# Substitutions in a minibinder against a Xanthomonas HEAT repeat protein

A lone tryptophan sits on one of the helices of this site, with a phenylalanine about a turn away. Both belong to the target, a HEAT repeat domain-containing protein from Xanthomonas, and the sequence shown may be just one domain of it. All structures, and all judgments of whether a change helps, harms or preserves binding, are computed rather than measured.

Target: MSRTLGAMMNRAAVPALSHLCDHQQYFVRWAAMQALGYVAPELLVPRLKVAEEDPHPHIRAAAHKAY

Starting minibinder, 90 residues: SAIRGFLRSIDEVFAELIERPSVAVVKDAGVEVAKLANKYGALSISVLEEILDFIPKKLEAAERDPGISPRESLREIRDRTREIVEKAAQ

This is the structural model for those sequences.
């Protein structure tokens, strides 16, 4: 599977990160997306289409980098 | 114990960021906080949100005013992060 689920066992923040990807503050969305991509990239992939249309250029850039 | 590990890692990460400060590094601080929160499983959603909501205030100021020190911005973010976490752990 991925590189050790033990290293990713601290996925306790995944629900928080997923929630914060929808936050009204662009920086919160950006930081959450980046961290989510490190800890649970499979959960980031479905969000990329929405991120491509985000009003903030840093979010759109993060979506393009993930492609 | 998870809180202590988080706070120790915050000090270590920010010491590294402060060695090469820039506006881009101020932006990266939010990602590092979120990654550490995940690694230690230490922070609730509301605590993490409070920390991450503080950072853009400093980032926006540093982006618009070249007289503002990115190093000082990083110190303020580190100190506020510690304060929020320590308060929540009481």
């Amino acid at each position: 599977m991925s590189r050790t689920l033990g290293a990713m066992m601290n996925r306790a923040a995944v629900p928080a990160l997923s929630h914060l990807c929808d936050h009204q503050q662009y920086f919160v969305r950006w930081a959450a997306m980046q961290a989510l991509g490190y800890v649970a990239p499979e959960l980031l992939v479905p969000r990329l289409k929405v991120a491509e249309e985000d009003p903030h250029p840093h979010i759109r850039a993060a979506a393009h980098k993930a492609y | 114990s998870a809180i202590r590990g988080f706070l120790r890692s915050i000090d270590e990460v920010f010491a590294e960021l402060i060695e090469r400060p820039s506006v881009a590094v101020v932006k990266d601080a939010g990602v590092e906080v979120a990654k550490l929160a995940n690694k230690y499983g230490a922070l609730s959603i509301s605590v993490l949100e409070e920390i991450l909501d503080f950072i853009p205030k400093k980032l926006e100021a540093a982006e618009r005013d070249p007289g503002i020190s990115p190093r000082e911005s990083l110190r303020e973010i580190r100190d506020r992060t510690r304060e929020i976490v320590e308060k929540a752990a009481q």

Each variant makes one substitution in the working design, the best binder so far, and is compared with it.

## Ile55 to Val

Shortening Ile55 to Val in the binder's third helix decreases predicted affinity. Neither version can be placed reliably on the target, so contacts offer no explanation. Ile55 stays.

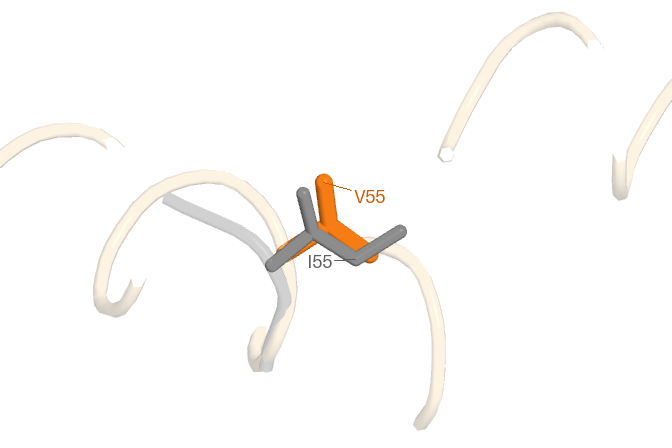
Ile55 to Val, with the old binder laid onto the new pose, the old side chain gray and the new one orange; target residues, blue in close-ups, are too distant to be drawn. The close-ups each come from a single predicted structure, whose polar contacts are dashed; the description keeps to bonds found in a majority of the models.

## Asp28 to Val

With Asp28 to Val, in helix 2, the binder is predicted to bind worse, and Asp28 is retained. The docking is uncertain before and after. Valine's low helix propensity is one possible cause.

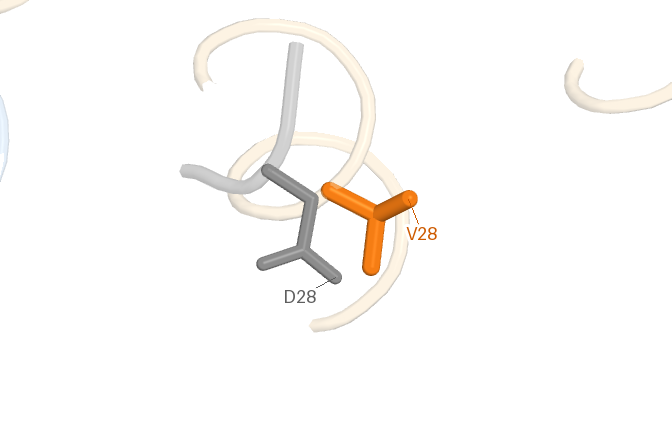
Asp28 to Val, with the old binder laid onto the new pose and no target residue near enough to draw.

## Asn38 to Ser

Changing Asn38 to Ser, further along helix 2, leaves predicted affinity about the same. There is still no trustworthy binding mode to interpret, and the starting sequence remains the working design.

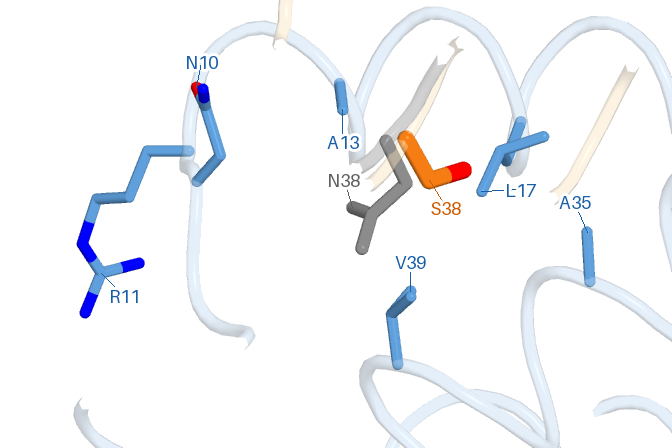
Asn38 to Ser, with target residues including Ala13, Leu17 and Val39.

## Pro56 to Arg

The modelled interaction gets stronger with Pro56 to Arg in helix 3. The binder now takes up a well-defined position, where Arg56 hydrogen-bonds to Gln25 in a target loop and rests against both that residue and target Phe27.

Proline lacks the backbone NH that a regular helix needs, so its removal may repair helix 3, while arginine adds reach and a polar tip. This variant cannot separate the two effects. Arg56 is carried forward.

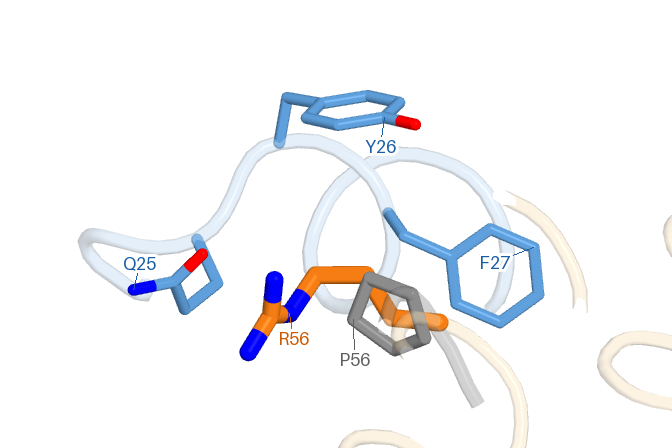
Pro56 to Arg, with target Gln25, Tyr26 and Phe27.

## Glu49 to Met

Glu49 to Met, also in helix 3, is far inferior by the score. The glutamate lies against target Leu20 and His23 and hydrogen-bonds to the histidine, whereas the methionine variant has no reliable placement. Methionine offers similar length but no carboxylate, which suggests that this histidine needs a polar partner. Glu49 is kept.

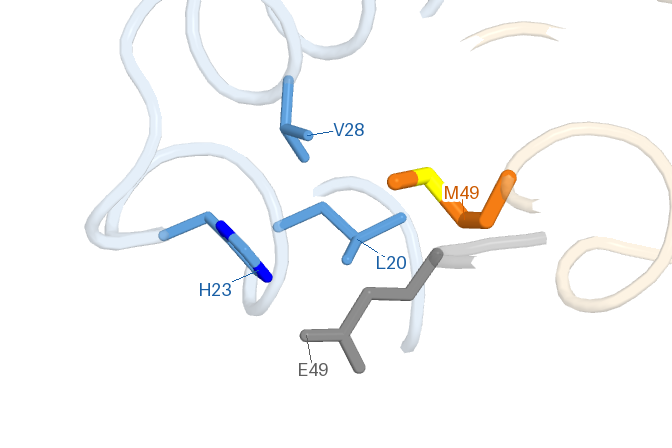
Glu49 to Met, with target Leu20, His23 and Val28.

## Asp28 to Gln

Predicted affinity holds roughly steady with Asp28 to Gln. The aspartate only grazes target Trp30, and glutamine makes no consistent contact, so neither that touch nor the negative charge seems important. The working design keeps Asp28.

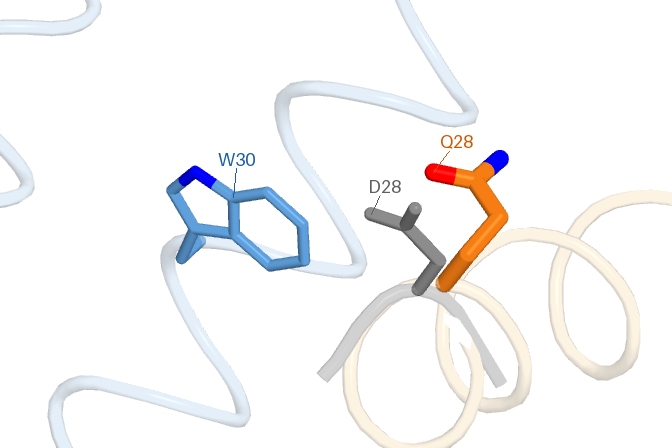
Asp28 to Gln, with target Trp30.

## Asn38 to Ala

The Asn38 to Ala variant is predicted to bind about as well as the working design. Asparagine touches target Ala13, Leu17 and Val39, while alanine reaches only Val39. Binder Val31 picks up a contact with target Ala31, which may offset the loss. The substitution is not adopted.

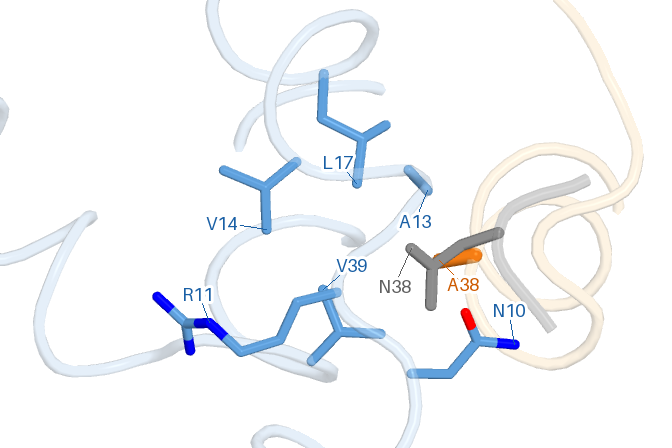
Asn38 to Ala, with target residues including Ala13, Leu17 and Val39.

## Glu63 to Leu

Glu63 to Leu, in helix 3, weakens the modelled interaction. A marginal contact with target Tyr26 disappears, and binder Lys27 loses its hydrogen bond to target His58. Leucine finds no steady partner in return, and the cost may be partly indirect, through the lysine. Glu63 stays.

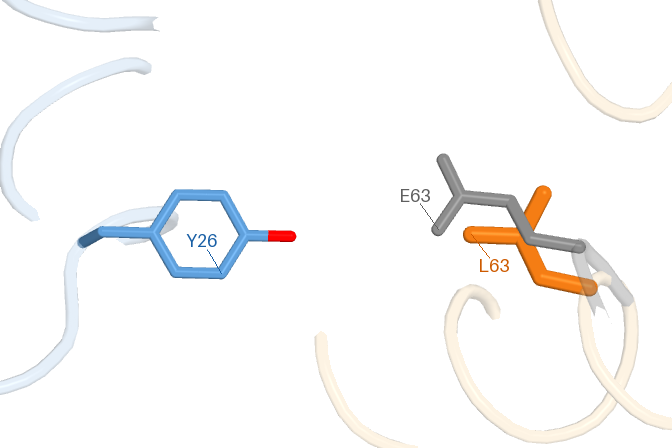
Glu63 to Leu, with target Tyr26.

## Ala34 to Leu

With Ala34 to Leu in helix 2, predicted affinity increases sharply. Alanine only just reaches target Leu17, Ala31 and Ala35, but leucine packs against all of them and against target Ala32. Nearby, target Ala31 gains contact with binder Val31 and loses it with binder Leu52.

The target's small alanines probably leave a nonpolar hollow beside its Leu17, which a leucine can fill and a methyl group cannot. Leu34 joins the working design.

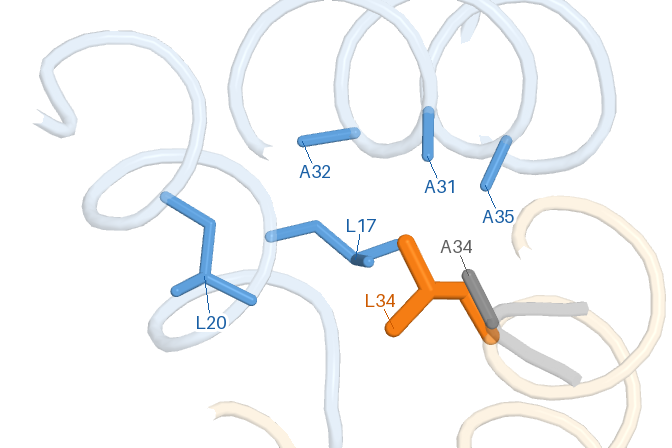
Ala34 to Leu, with target Leu17, Leu20, Ala31, Ala32 and Ala35.

## Leu59 to Ala

Trimming Leu59 to Ala in helix 3 makes the modelled interaction much weaker. Leucine sits against target Phe27, which alanine scarcely reaches, and binder Lys27 also comes away from target Trp30. The phenyl ring appears to need a sizeable side chain to cover it. Leu59 is retained.

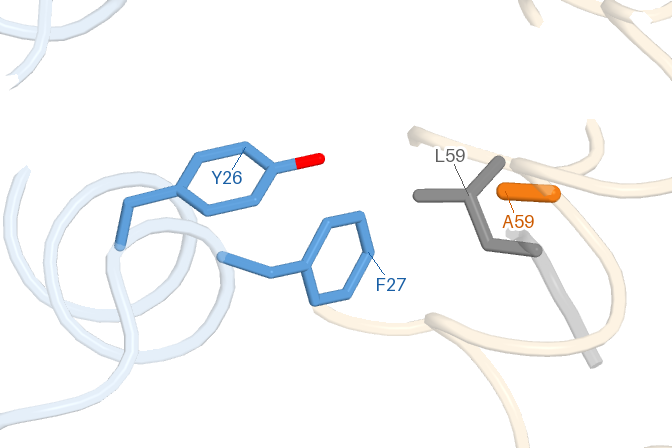
Leu59 to Ala, with target Tyr26 and Phe27.

## Leu52 to Val

Leu52 to Val, in helix 3, is predicted to bind far worse and is set aside. Valine keeps leucine's contact with target Val28 and even adds Phe27, while binder Glu49 loses its packing against target Leu20. These changes hardly explain so large a drop. A shorter, beta-branched side chain may seat the helix less well.

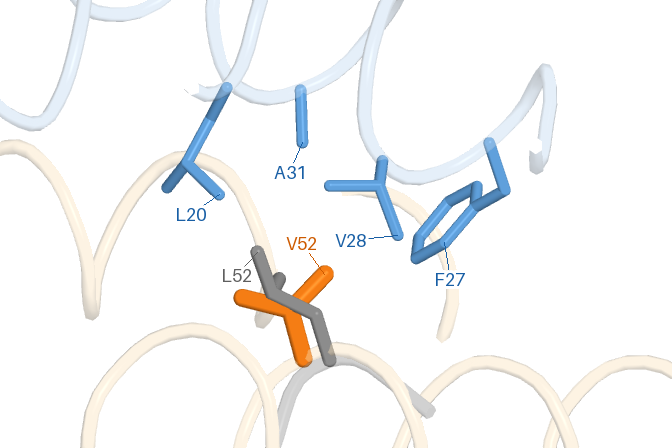
Leu52 to Val, with target Leu20, Phe27, Val28 and Ala31.

## Lys27 to Ile

Predicted affinity decreases steeply with Lys27 to Ile in helix 2. Lysine runs along target Phe27 and Trp30 and hydrogen-bonds to target His58, but with isoleucine the binder's position becomes uncertain. Isoleucine has neither the reach nor the amino group, a plausible reason for the loss. Lys27 stays.

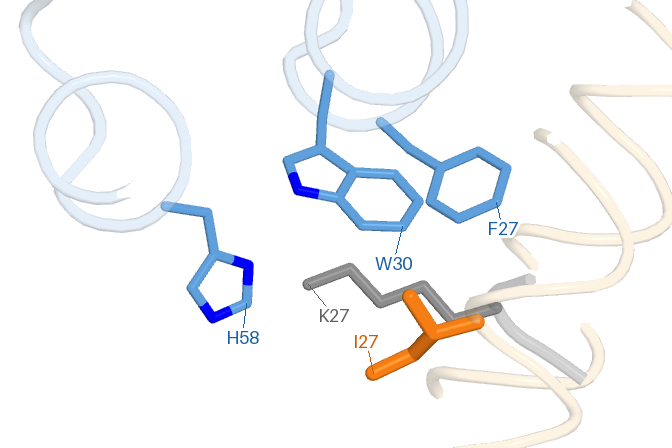
Lys27 to Ile, with target Phe27, Trp30 and His58.

## Leu59 to Tyr

The Leu59 to Tyr variant is superior by the score. Tyrosine preserves the contact with target Phe27 and extends to target His58. Elsewhere, binder Glu60 gains a hydrogen bond to target Tyr26, and binder Glu49 slips off target Leu20.

The order of alanine, leucine and tyrosine at this position suggests that broader coverage of the target's rings helps, although the new hydrogen bond may also contribute. Tyr59 is carried forward.

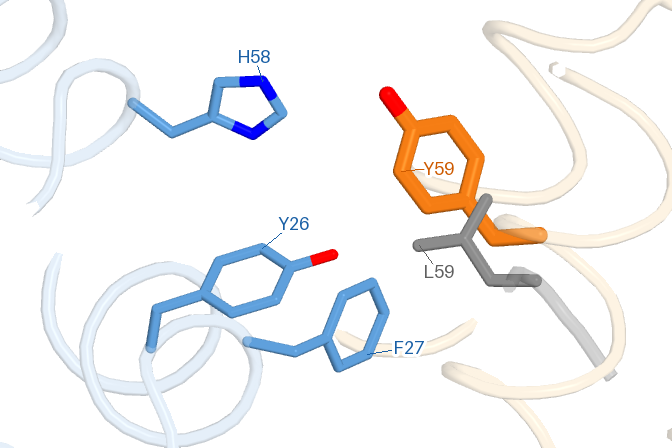
Leu59 to Tyr, with target Tyr26, Phe27 and His58.

## Lys27 to Tyr

The modelled interaction gets far weaker with Lys27 to Tyr. Like lysine, tyrosine touches target Trp30 and hydrogen-bonds to target His58, and it adds packing against Phe27 and His58. Binder Asn38 gains a hydrogen bond to the backbone of target Ala13, and binder Glu49 regains target Leu20.

However, binder Val31 and Lys35 both lose contact with target Ala35. The rigid ring may shift helix 2 enough to outweigh the gains, or lysine's charge may be missed. Lys27 is kept.

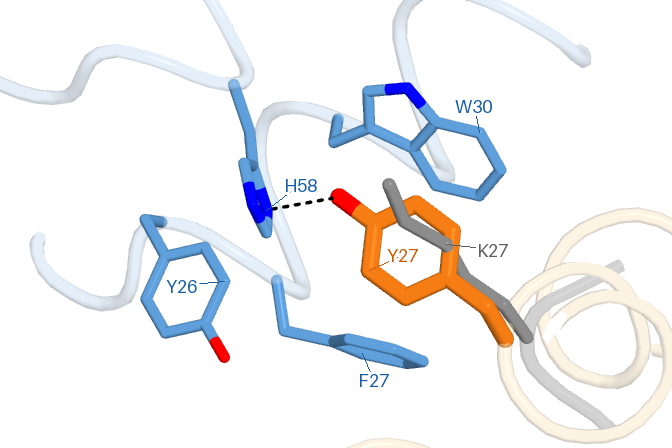
Lys27 to Tyr, with target Tyr26, Phe27, Trp30 and His58.

## Lys27 to His

Lys27 to His is predicted to bind much worse and is not adopted. Histidine keeps the contact with target Trp30 and the hydrogen bond to target His58, and also packs against the latter. Binder Glu49 recovers target Leu20, but binder Val31 loses target Ala35 and binder Tyr59 loses target His58.

A hydrogen bond alone therefore seems insufficient. Isoleucine, tyrosine and histidine all lack lysine's flexibility and dependable positive charge, and either property could matter.

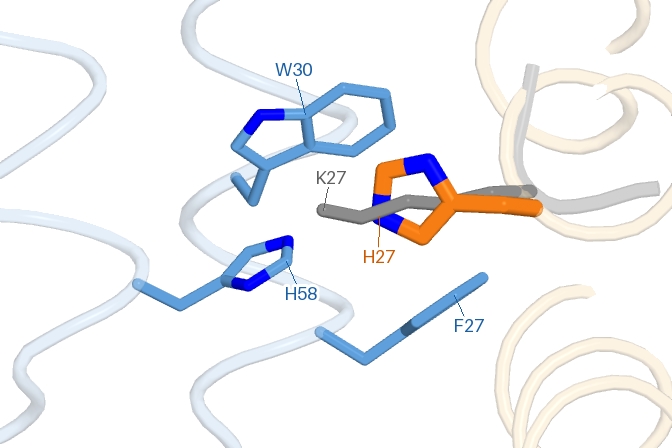
Lys27 to His, with target Phe27, Trp30 and His58.

## Ile55 to Leu

Changing Ile55 to Leu decreases predicted affinity. Both isomers lie against target Phe27, so the contacts do not account for the difference. Since valine also fares worse, albeit in the starting design, isoleucine's particular shape may matter. Ile55 stays.

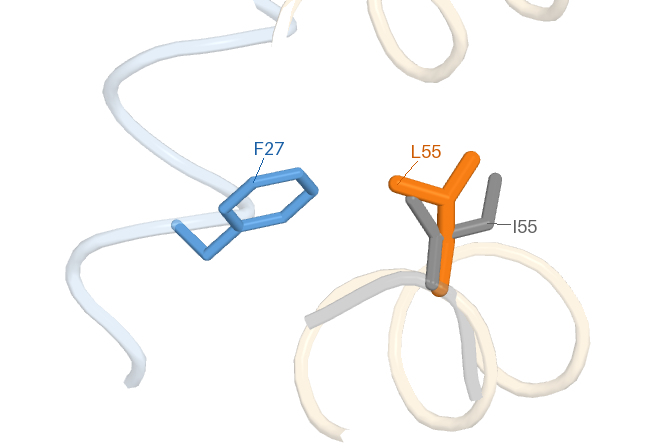
Ile55 to Leu, with target Phe27.

## Ala34 to Leu, Pro56 to Arg and Leu59 to Tyr together

The best design of the series carries these three substitutions. It is predicted to bind far better than the start, with a confidently modelled interface.

Final design: SAIRGFLRSIDEVFAELIERPSVAVVKDAGVEVLKLANKYGALSISVLEEILDFIRKKYEAAERDPGISPRESLREIRDRTREIVEKAAQ

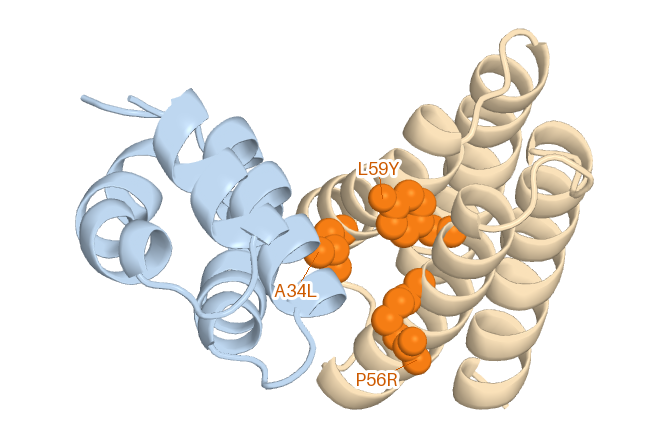
The whole final complex, with the target pale blue, the binder pale orange and the substituted Leu34, Arg56 and Tyr59 as orange spheres.

## What the predictions favor on this target

The predictions favor a binder that covers both the target's alanine-rich patch and its aromatic rings. On binder helix 2, position 34 needs a substantial aliphatic side chain such as leucine to meet target Leu17, Ala31, Ala32 and Ala35. Binder Val31 and Lys35 extend this surface to target Tyr38, though neither is varied here. At binder position 27, beside target Trp30 and His58, lysine is strongly preferred to isoleucine, tyrosine or histidine.

On binder helix 3, Ile55, Arg56 and Tyr59 gather around target Phe27, and Leu52 covers target Val28. Binder Glu49 supplies a polar partner for target His23. Binder Ile45, against target Ala16 and His19, and binder Glu60, bonded to target Tyr26, complete the interface but are untested.

Binder position 38 tolerates serine or alanine, and position 28 tolerates glutamine. The predictions argue against proline at 56, smaller side chains at 52 or 59, even close relatives of isoleucine at 55, and hydrophobic replacements for the acidic residues at 28, 49 and 63. Added contacts at one position do not ensure higher predicted affinity, especially when other binder residues lose theirs.